# Mutations in a minibinder designed against bacterial peptide chain release factor 2

Target, peptide chain release factor 2: MNEVLNMIDDLKKVKQKLVSGDTAGAIKLIDESVAYKEKEVKDFETWLEEEERLAASKMQSPSESQYDLPFPEGVR

Starting binder: SDEERLERQRRRLRRLVRRLGNVLDRLQRLAERRKGFRSDRDREIARMLIRRVRRLLREAEEAEDPFEQAILIWIVLILMKELIQLIRRAA

The two are predicted to dock like this:
Amino acid sequence: MNEVLNMIDDLKKVKQKLVSGDTAGAIKLIDESVAYKEKEVKDFETWLEEEERLAASKMQSPSESQYDLPFPEGVR
Amino acid sequence: SDEERLERQRRRLRRLVRRLGNVLDRLQRLAERRKGFRSDRDREIARMLIRRVRRLLREAEEAEDPFEQAILIWIVLILMKELIQLIRRAA
């Protein structure tokens, strides 16, 4: 929740720079924000790829048990 | 120039919107394939988060102002983190 408040404050800074005519400053803030967002999206994608790989592996034996780790067909 | 830098950021933001849409679709499929969330409440929260993120991504896709796009994407990232944590607890 503090992250949301910091986001709101940062957005107010960008708006103030645009209103005051500091376009270069506003663009720099956006550039930094975009780079950070790209990093976060890449982290989401990396985590998701691993989870999808694990889920696909479990489909071979999904009904055996919630607490057992499934193996490829016939392995446990 | 400032115009060139701003246009570059617009392209990056548009790519982020497309990537986040793909992440959301994959998260939804992952969540639906799992046997269940810990509770019906968690399941309903996840559905609400998915709908809200999808609406925000549509708004971000249509926004022409890169600052508005950045705001919408930032909100999406916060909600996506909540959705991911909810899905992780179901695992």
């Amino acid at each position: 929740m503090n992250e949301v408040l910091n986001m709101i404050d940062d957005l107010k800074k960008v708006k103030q720079k645009l209103v005051s005519g500091d376009t270069a400053g506003a663009i720099k803030l956006i550039d930094e924000s975009v780079a950070y967002k790209e990093k976060e999206v890449k982290d989401f994608e990396t985590w998701l790829e691993e989870e999808e790989r694990l889920a696909a592996s479990k489909m071979q034996s999904p009904s055996e048990s919630q607490y057992d780790l499934p193996f490829p067909e016939g392995v446990r | 120039s400032d115009e060139e830098r701003l246009e570059r950021q617009r392209r990056r933001l548009r790519r982020l919107v497309r990537r986040l849409g793909n992440v959301l679709d994959r998260l939804q499929r992952l969540a639906e394939r799992r046997k269940g969330f810990r509770s019906d409440r968690d399941r309903e929260i996840a559905r609400m988060l998915i709908r809200r993120v999808r609406r925000l991504l549509r708004e971000a896709e249509e926004a022409e102002d890169p600052f508005e796009q950045a705001i919408l994407i930032w909100i999406v990232l916060i909600l996506m983190k909540e959705l991911i944590q909810l899905i992780r607890r179901a695992a």

All structures and binding outcomes described here are computed, not measured.

## Round 1: R12I/L20D

In binder helix 1, Arg12 forms salt bridges with target Asp31 and Glu38 and touches Val34, while Leu20 lies against target Val41 and Phe44. The R12I/L20D variant is predicted to bind less tightly than the starting design, which remains the template. Ile12 keeps only Val34, and Asp20 grazes Val41. Both the lost charge pairs and a carboxylate beside a nonpolar surface probably contribute.

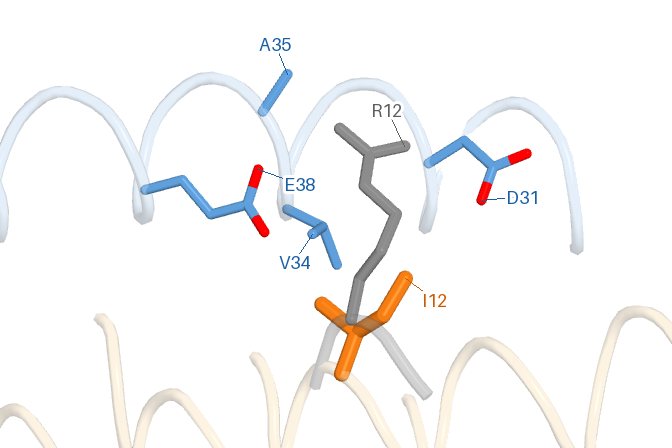
R12I near target Asp31, Val34 and Glu38, with the old side chain gray, the new one orange and target residues blue. The close-ups each come from a single predicted structure, whose polar contacts are dashed; the description keeps to bonds found in a majority of the models.

## Round 2: Q9I/L77I

Binder Gln9 touches target Ile30 and hydrogen-bonds to Asp31, and Leu77, in helix 3, rests on target Lys37 and Phe44. For modelled binding, Q9I/L77I is beneficial, and the variant becomes the template. Ile9 loses the hydrogen bond but keeps both neighbors, while Ile77 adds target Glu40. Binder Val23 and Leu30 also engage the target's Phe44, Trp47 and Leu48 patch. Better nonpolar packing may explain the gain, though neither mutation is tested alone.

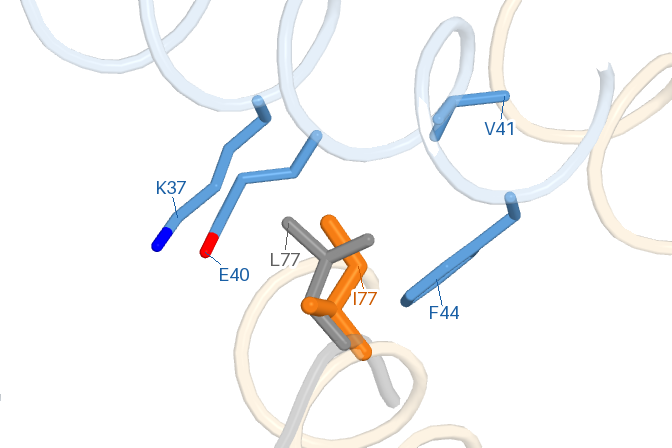
L77I with target Lys37, Glu40, Val41 and Phe44.

## Round 3: L27Y/R34L

Binder Leu27 contacts target Trp47 and Leu48, whereas Arg34, in a loop, has no lasting partner in this template. L27Y/R34L leaves the binder's predicted hold about as it was and is not kept. Tyr27 only brushes those residues, and Leu34 stays free, suggesting that some loosening at position 27 is tolerable.

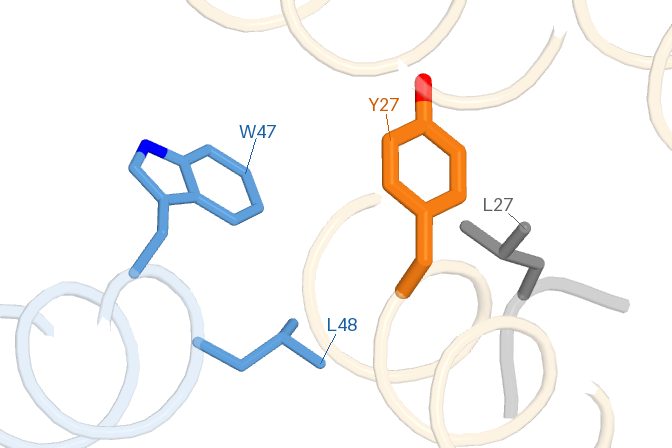
L27Y beside target Trp47 and Leu48.

## Round 4: L30F/R34K/I75F/I77Q

Binder Leu30 touches target Trp47 and Glu51, Arg34 is free, Ile75 grazes Met7, and Ile77 meets Lys37, Glu40 and Phe44. Computed binding by the variant trails that of the template. Phe30 loses Trp47, Lys34 remains free, and Phe75 reaches target Val4. Gln77 hydrogen-bonds to the target backbone at Lys37, but this may not repay placing an amide beside Phe44. Binder Val23 also leaves Phe44 and Leu48.

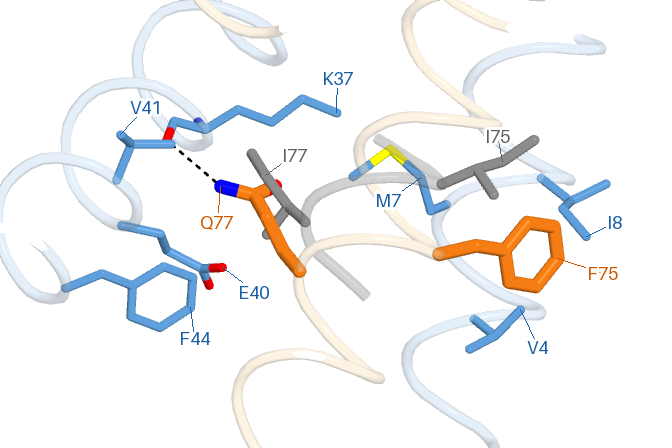
I77Q and I75F with target Val4, Met7, Lys37 and Phe44.

## Round 5: V17I/V23I

In helix 1, Val17 makes no stable target contact, and Val23 sits on target Phe44 and Leu48. With V17I/V23I, predicted binding is essentially unaffected, so the template stands. Ile17 is still unengaged, while Ile23 trades Leu48 for Glu45. The extra methyl group appears to redistribute packing without improving it.

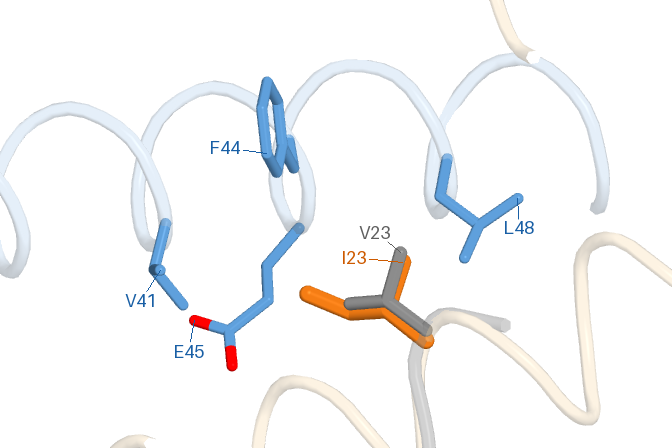
V23I with target Phe44, Glu45 and Leu48.

## Round 6: V23F/I84V

Binder Val23 contacts target Phe44 and Leu48, and Ile84, in helix 3, contacts Phe44 and Trp47. The variant's expected affinity is roughly maintained, and it is not adopted. Phe23 spreads across Phe44, Glu45, Trp47 and Leu48, but binder Val84 and Leu20 both lose Phe44. The ring may largely replace packing that its neighbors supplied.

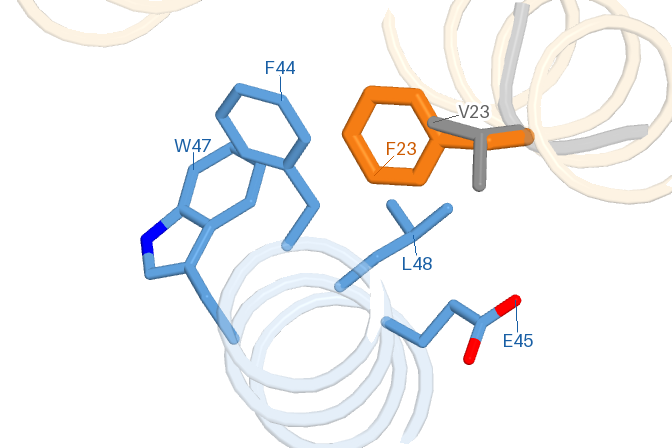
V23F with target Phe44, Glu45, Trp47 and Leu48, the template superposed on the variant's pose.

## Round 7: L6A/I9W/R26K/M80W

Binder Leu6 touches target Ile27, Ile9 touches Ile30 and Asp31, Arg26 lies on Leu48 and pairs with Glu52, and Met80 meets Phe44. This variant is predicted to bind far less tightly than the template. No reliable binding arrangement emerges, so its contacts cannot be read. Tryptophan may crowd positions 9 and 80, while alanine offers Ile27 little to pack against.

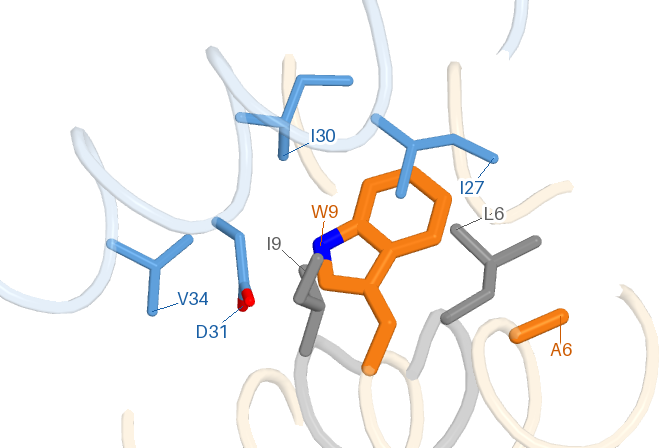
I9W and L6A near target Ile27, Ile30 and Asp31.

## Round 8: D2V/L16G/W74L/I78Y

Binder Asp2 touches target Ala24 and Ile27, and Leu16 spans Lys37, Glu38 and Val41. In helix 3, Trp74 covers target Asn6, Met7, Asp10 and Lys37, and Ile78 meets Met7. In the model, these mutations are strongly detrimental. Val2 skims target Thr23, Leu74 contacts Met7, Leu11 and Lys37, and Tyr78 shifts to Met1 and Val4. Gly16 loses its contacts and may also destabilize helix 1, making it a plausible but unproven cause.

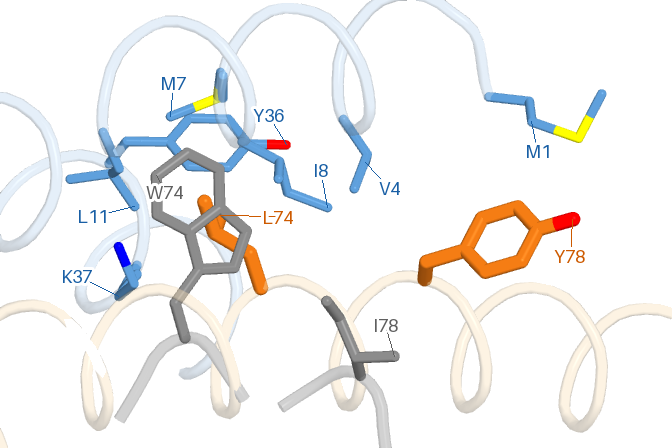
W74L and I78Y with target Met1, Val4, Met7, Leu11 and Lys37.

## Round 9: I9V/L27A/I77M/I84T

Binder Ile9 contacts target Ile30 and Asp31, Leu27 contacts Trp47 and Leu48, Ile77 contacts Lys37, Glu40 and Phe44, and Ile84 contacts Phe44 and Trp47. The mutations leave the predicted hold looser than the template's. The binder repositions, with Val9 losing Ile30, Ala27 only skimming Leu48, and Thr84 losing Phe44. Met77 adds target Val41, apparently too little to offset smaller side chains elsewhere.

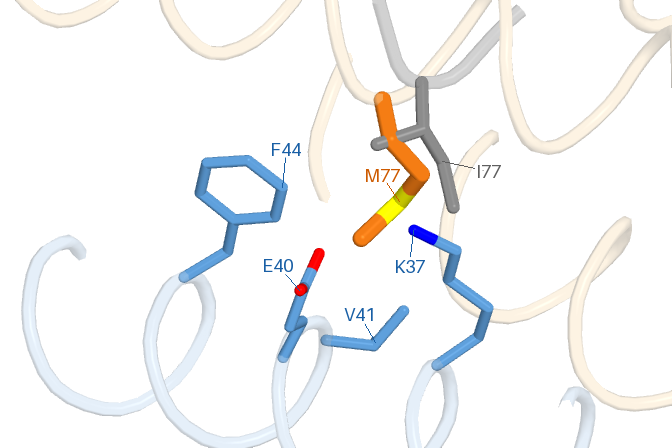
I77M with target Lys37, Glu40, Val41 and Phe44.

## Round 10: D2E/I75A

Binder Asp2, at the start of helix 1, touches target Ala24 and Ile27, while Ile75 only grazes Met7. Modelled binding by the variant resembles that of the template, which is retained. Glu2 contacts target Thr23 and Ile27, and Ala75 still grazes Met7. Both positions appear peripheral.

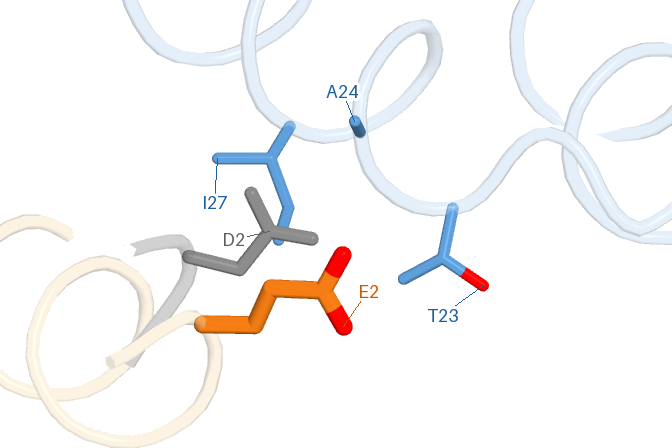
D2E near target Thr23, Ala24 and Ile27.

## Round 11: L13R/R19P/R26V/M80D

Binder Leu13 and Met80 rest on target Val34 and Phe44, respectively. Arg19 touches target Val41 and pairs with Glu45, and Arg26 touches Leu48 and pairs with Glu52. Predicted binding suffers greatly, and the variant yields no trustworthy complex. Likely liabilities include a proline within helix 1, charges facing nonpolar residues, and the removal of both arginines opposite target glutamates.

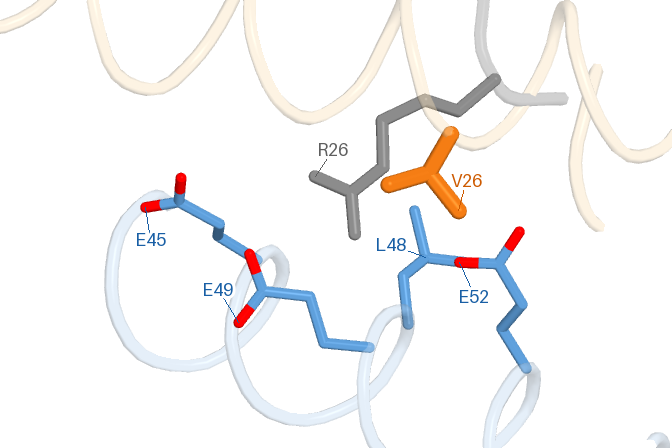
R26V near target Leu48 and Glu52.

## Round 12: V23I/F67I/W74F/I75M

Binder Val23 contacts target Phe44 and Leu48, Phe67 contacts Val14, Trp74 covers Asn6, Met7, Asp10 and Lys37, and Ile75 grazes Met7. Computed affinity is about maintained, and the template is unchanged. Ile23 again trades Leu48 for Glu45, Ile67 moves to target Ile30, and Met75 settles on Met7. Phe74 retains Met7 and Lys37, suggesting that the indole's polar neighbors are dispensable.

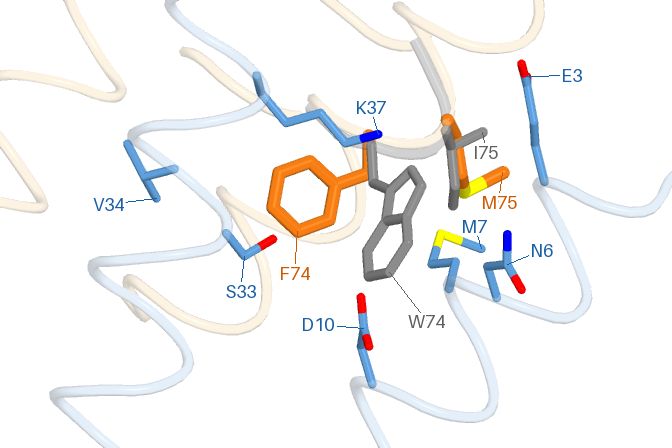
W74F and I75M with target Asn6, Met7, Asp10 and Lys37.

## Round 13: D2N/A70I/W74F/I75T

Binder Asp2 touches target Ala24 and Ile27, and Ala70, in helix 3, has no stable partner. Trp74 covers target Asn6, Met7, Asp10 and Lys37, and Ile75 grazes Met7. The variant is expected to bind more tightly and becomes the template.

Asn2 keeps Ile27, Ile70 lightly touches target Leu11 and Ile30, Phe74 meets Met7, Ser33 and Lys37, and Thr75 grazes Met7. Binder Ile77 gains target Val41, and Ile78 gains Val4. Helix 3 may seat better, but W74F also appears in neutral round 12, and no mutation can be credited individually.

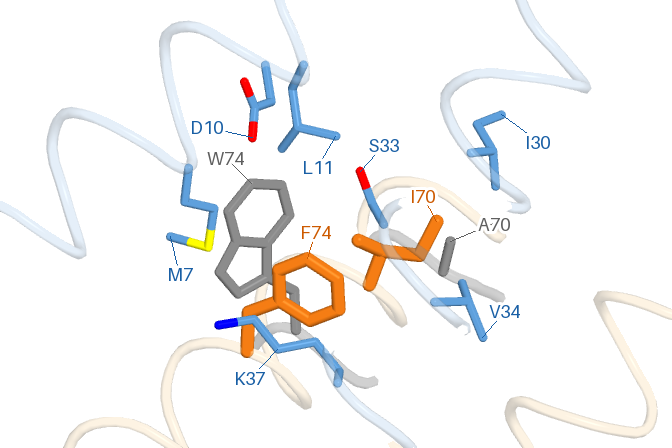
W74F and A70I with target Met7, Leu11, Ile30, Ser33 and Lys37.

## Round 14: R5M/I9F/F67Y/I77V

Binder Arg5 touches target Ile27, and Ile9 touches Ile30 and Asp31. Phe67 now covers target Leu11, Val14 and Leu18, while Ile77 meets Lys37, Val41 and Phe44. The mutations are predicted to be detrimental. Met5 keeps Ile27, Phe9 trades Asp31 for Val34, and Val77 trades Val41 for Glu40. Tyr67 exchanges Val14 and Leu18 for Lys15, perhaps because its hydroxyl suits that nonpolar patch poorly.

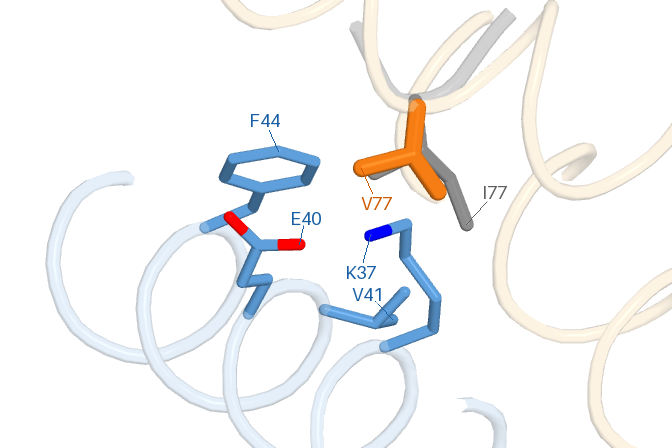
I77V with target Lys37, Glu40, Val41 and Phe44.

## Round 15: I9E/R19S/R88Y/R89K

Binder Ile9 contacts target Ile30 and Asp31, Arg19 touches Val41 and pairs with Glu45, Arg88 rests on Trp47, and Arg89 is free. The mutations leave the modelled hold much looser. The binder shifts, with Glu9 moving to target Ile27 and Ser19 hydrogen-bonding to Glu38. Tyr88 contacts Phe44 and Trp47, and Lys89 stays free. Repulsion between Glu9 and target Asp31, together with the lost salt bridge, could explain the decline.

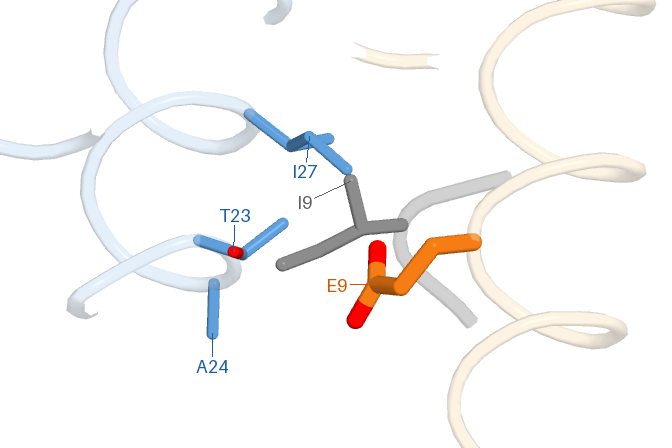
I9E near target Thr23, Ala24 and Ile27, the template superposed on the variant's pose.

## Round 16: V23I/I71D/I78V/R88K

Binder Val23 contacts target Phe44 and Leu48, Ile71 contacts Leu11, Ile78 contacts Glu3 and Val4, and Arg88 contacts Trp47. Predicted binding by the variant trails that of the template. Ile23 shifts toward Glu45 as before, and Lys88 keeps Trp47. Asp71 and Val78 only brush Leu11 and Val4, and binder Phe67 loses Leu11. Since V23I is tolerated in rounds 5 and 12, poorer helix 3 packing is the likelier cause.

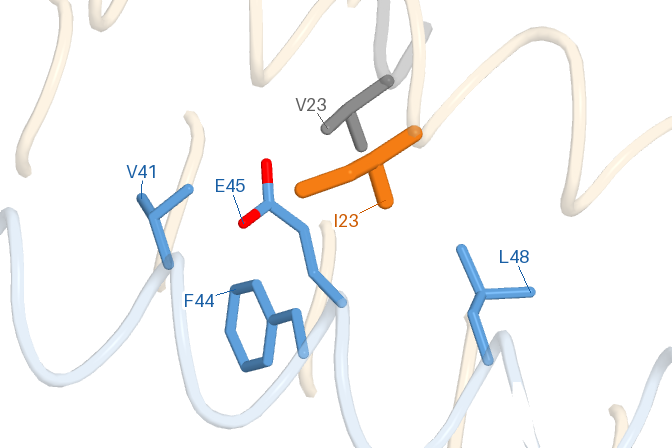
V23I with target Phe44, Glu45 and Leu48.

## Round 17: G21N/Q85A

Neither binder Gly21, in helix 1, nor Gln85, in helix 3, has a lasting target contact. With G21N/Q85A, computed binding is essentially unaffected, and the template stands. Neither replacement engages the target, consistent with both sites lying outside the interface.

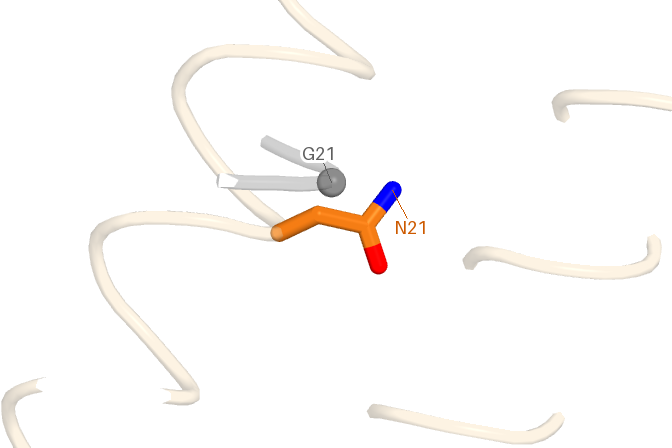
G21N, with no target residue close enough to be drawn.

## Final design and what the predictions favor

The best design comes from round 13 and carries D2N/Q9I/A70I/W74F/I75T/L77I. Its interface is modelled with confidence, and it is predicted to bind far better than the starting binder.

Final binder: SNEERLERIRRRLRRLVRRLGNVLDRLQRLAERRKGFRSDRDREIARMLIRRVRRLLREAEEAEDPFEQIILIFTVIILMKELIQLIRRAA

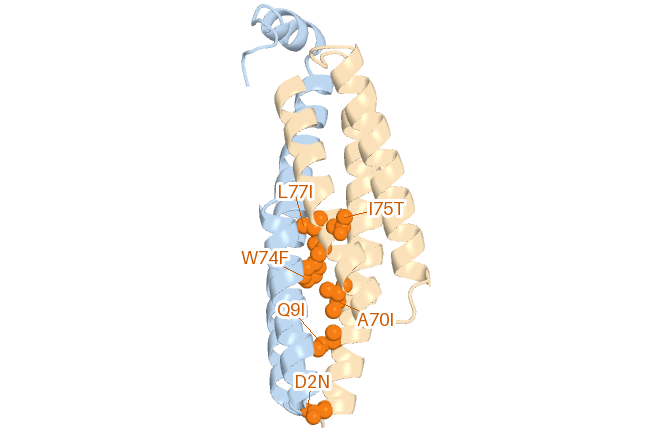
The final complex, with the target pale blue, the binder pale orange and side chains that differ from the start as orange spheres.

The predictions favor nonpolar side chains along binder helices 1 and 3, although these preferences are inferred from combined mutations. Leu6, Ile9, Leu13, Leu16 and Leu20 follow target Ile27, Ile30, Val34 and Val41. Phe67, Ile71, Phe74 and Ile78 cover target Val4, Met7, Leu11, Val14 and Leu18, while Val23, Leu27, Leu30, Ile77, Met80 and Ile84 surround target Phe44, Trp47 and Leu48. Isoleucine fares best at positions 9 and 77, and an aromatic ring at 74.

Positive charges complement the target's acidic residues: binder Arg12 pairs with Asp31 and Glu38, Arg19 with Glu45, Arg26 with Glu52, and Lys81 with Glu3 and Glu40. Binder positions 2, 17, 21, 23, 34, 75 and 85 appear tolerant. The predictions disfavor removing those arginines, placing charges against nonpolar patches, shrinking several packing residues together, crowding positions 9 and 80, and putting glycine or proline on the binding face of helix 1.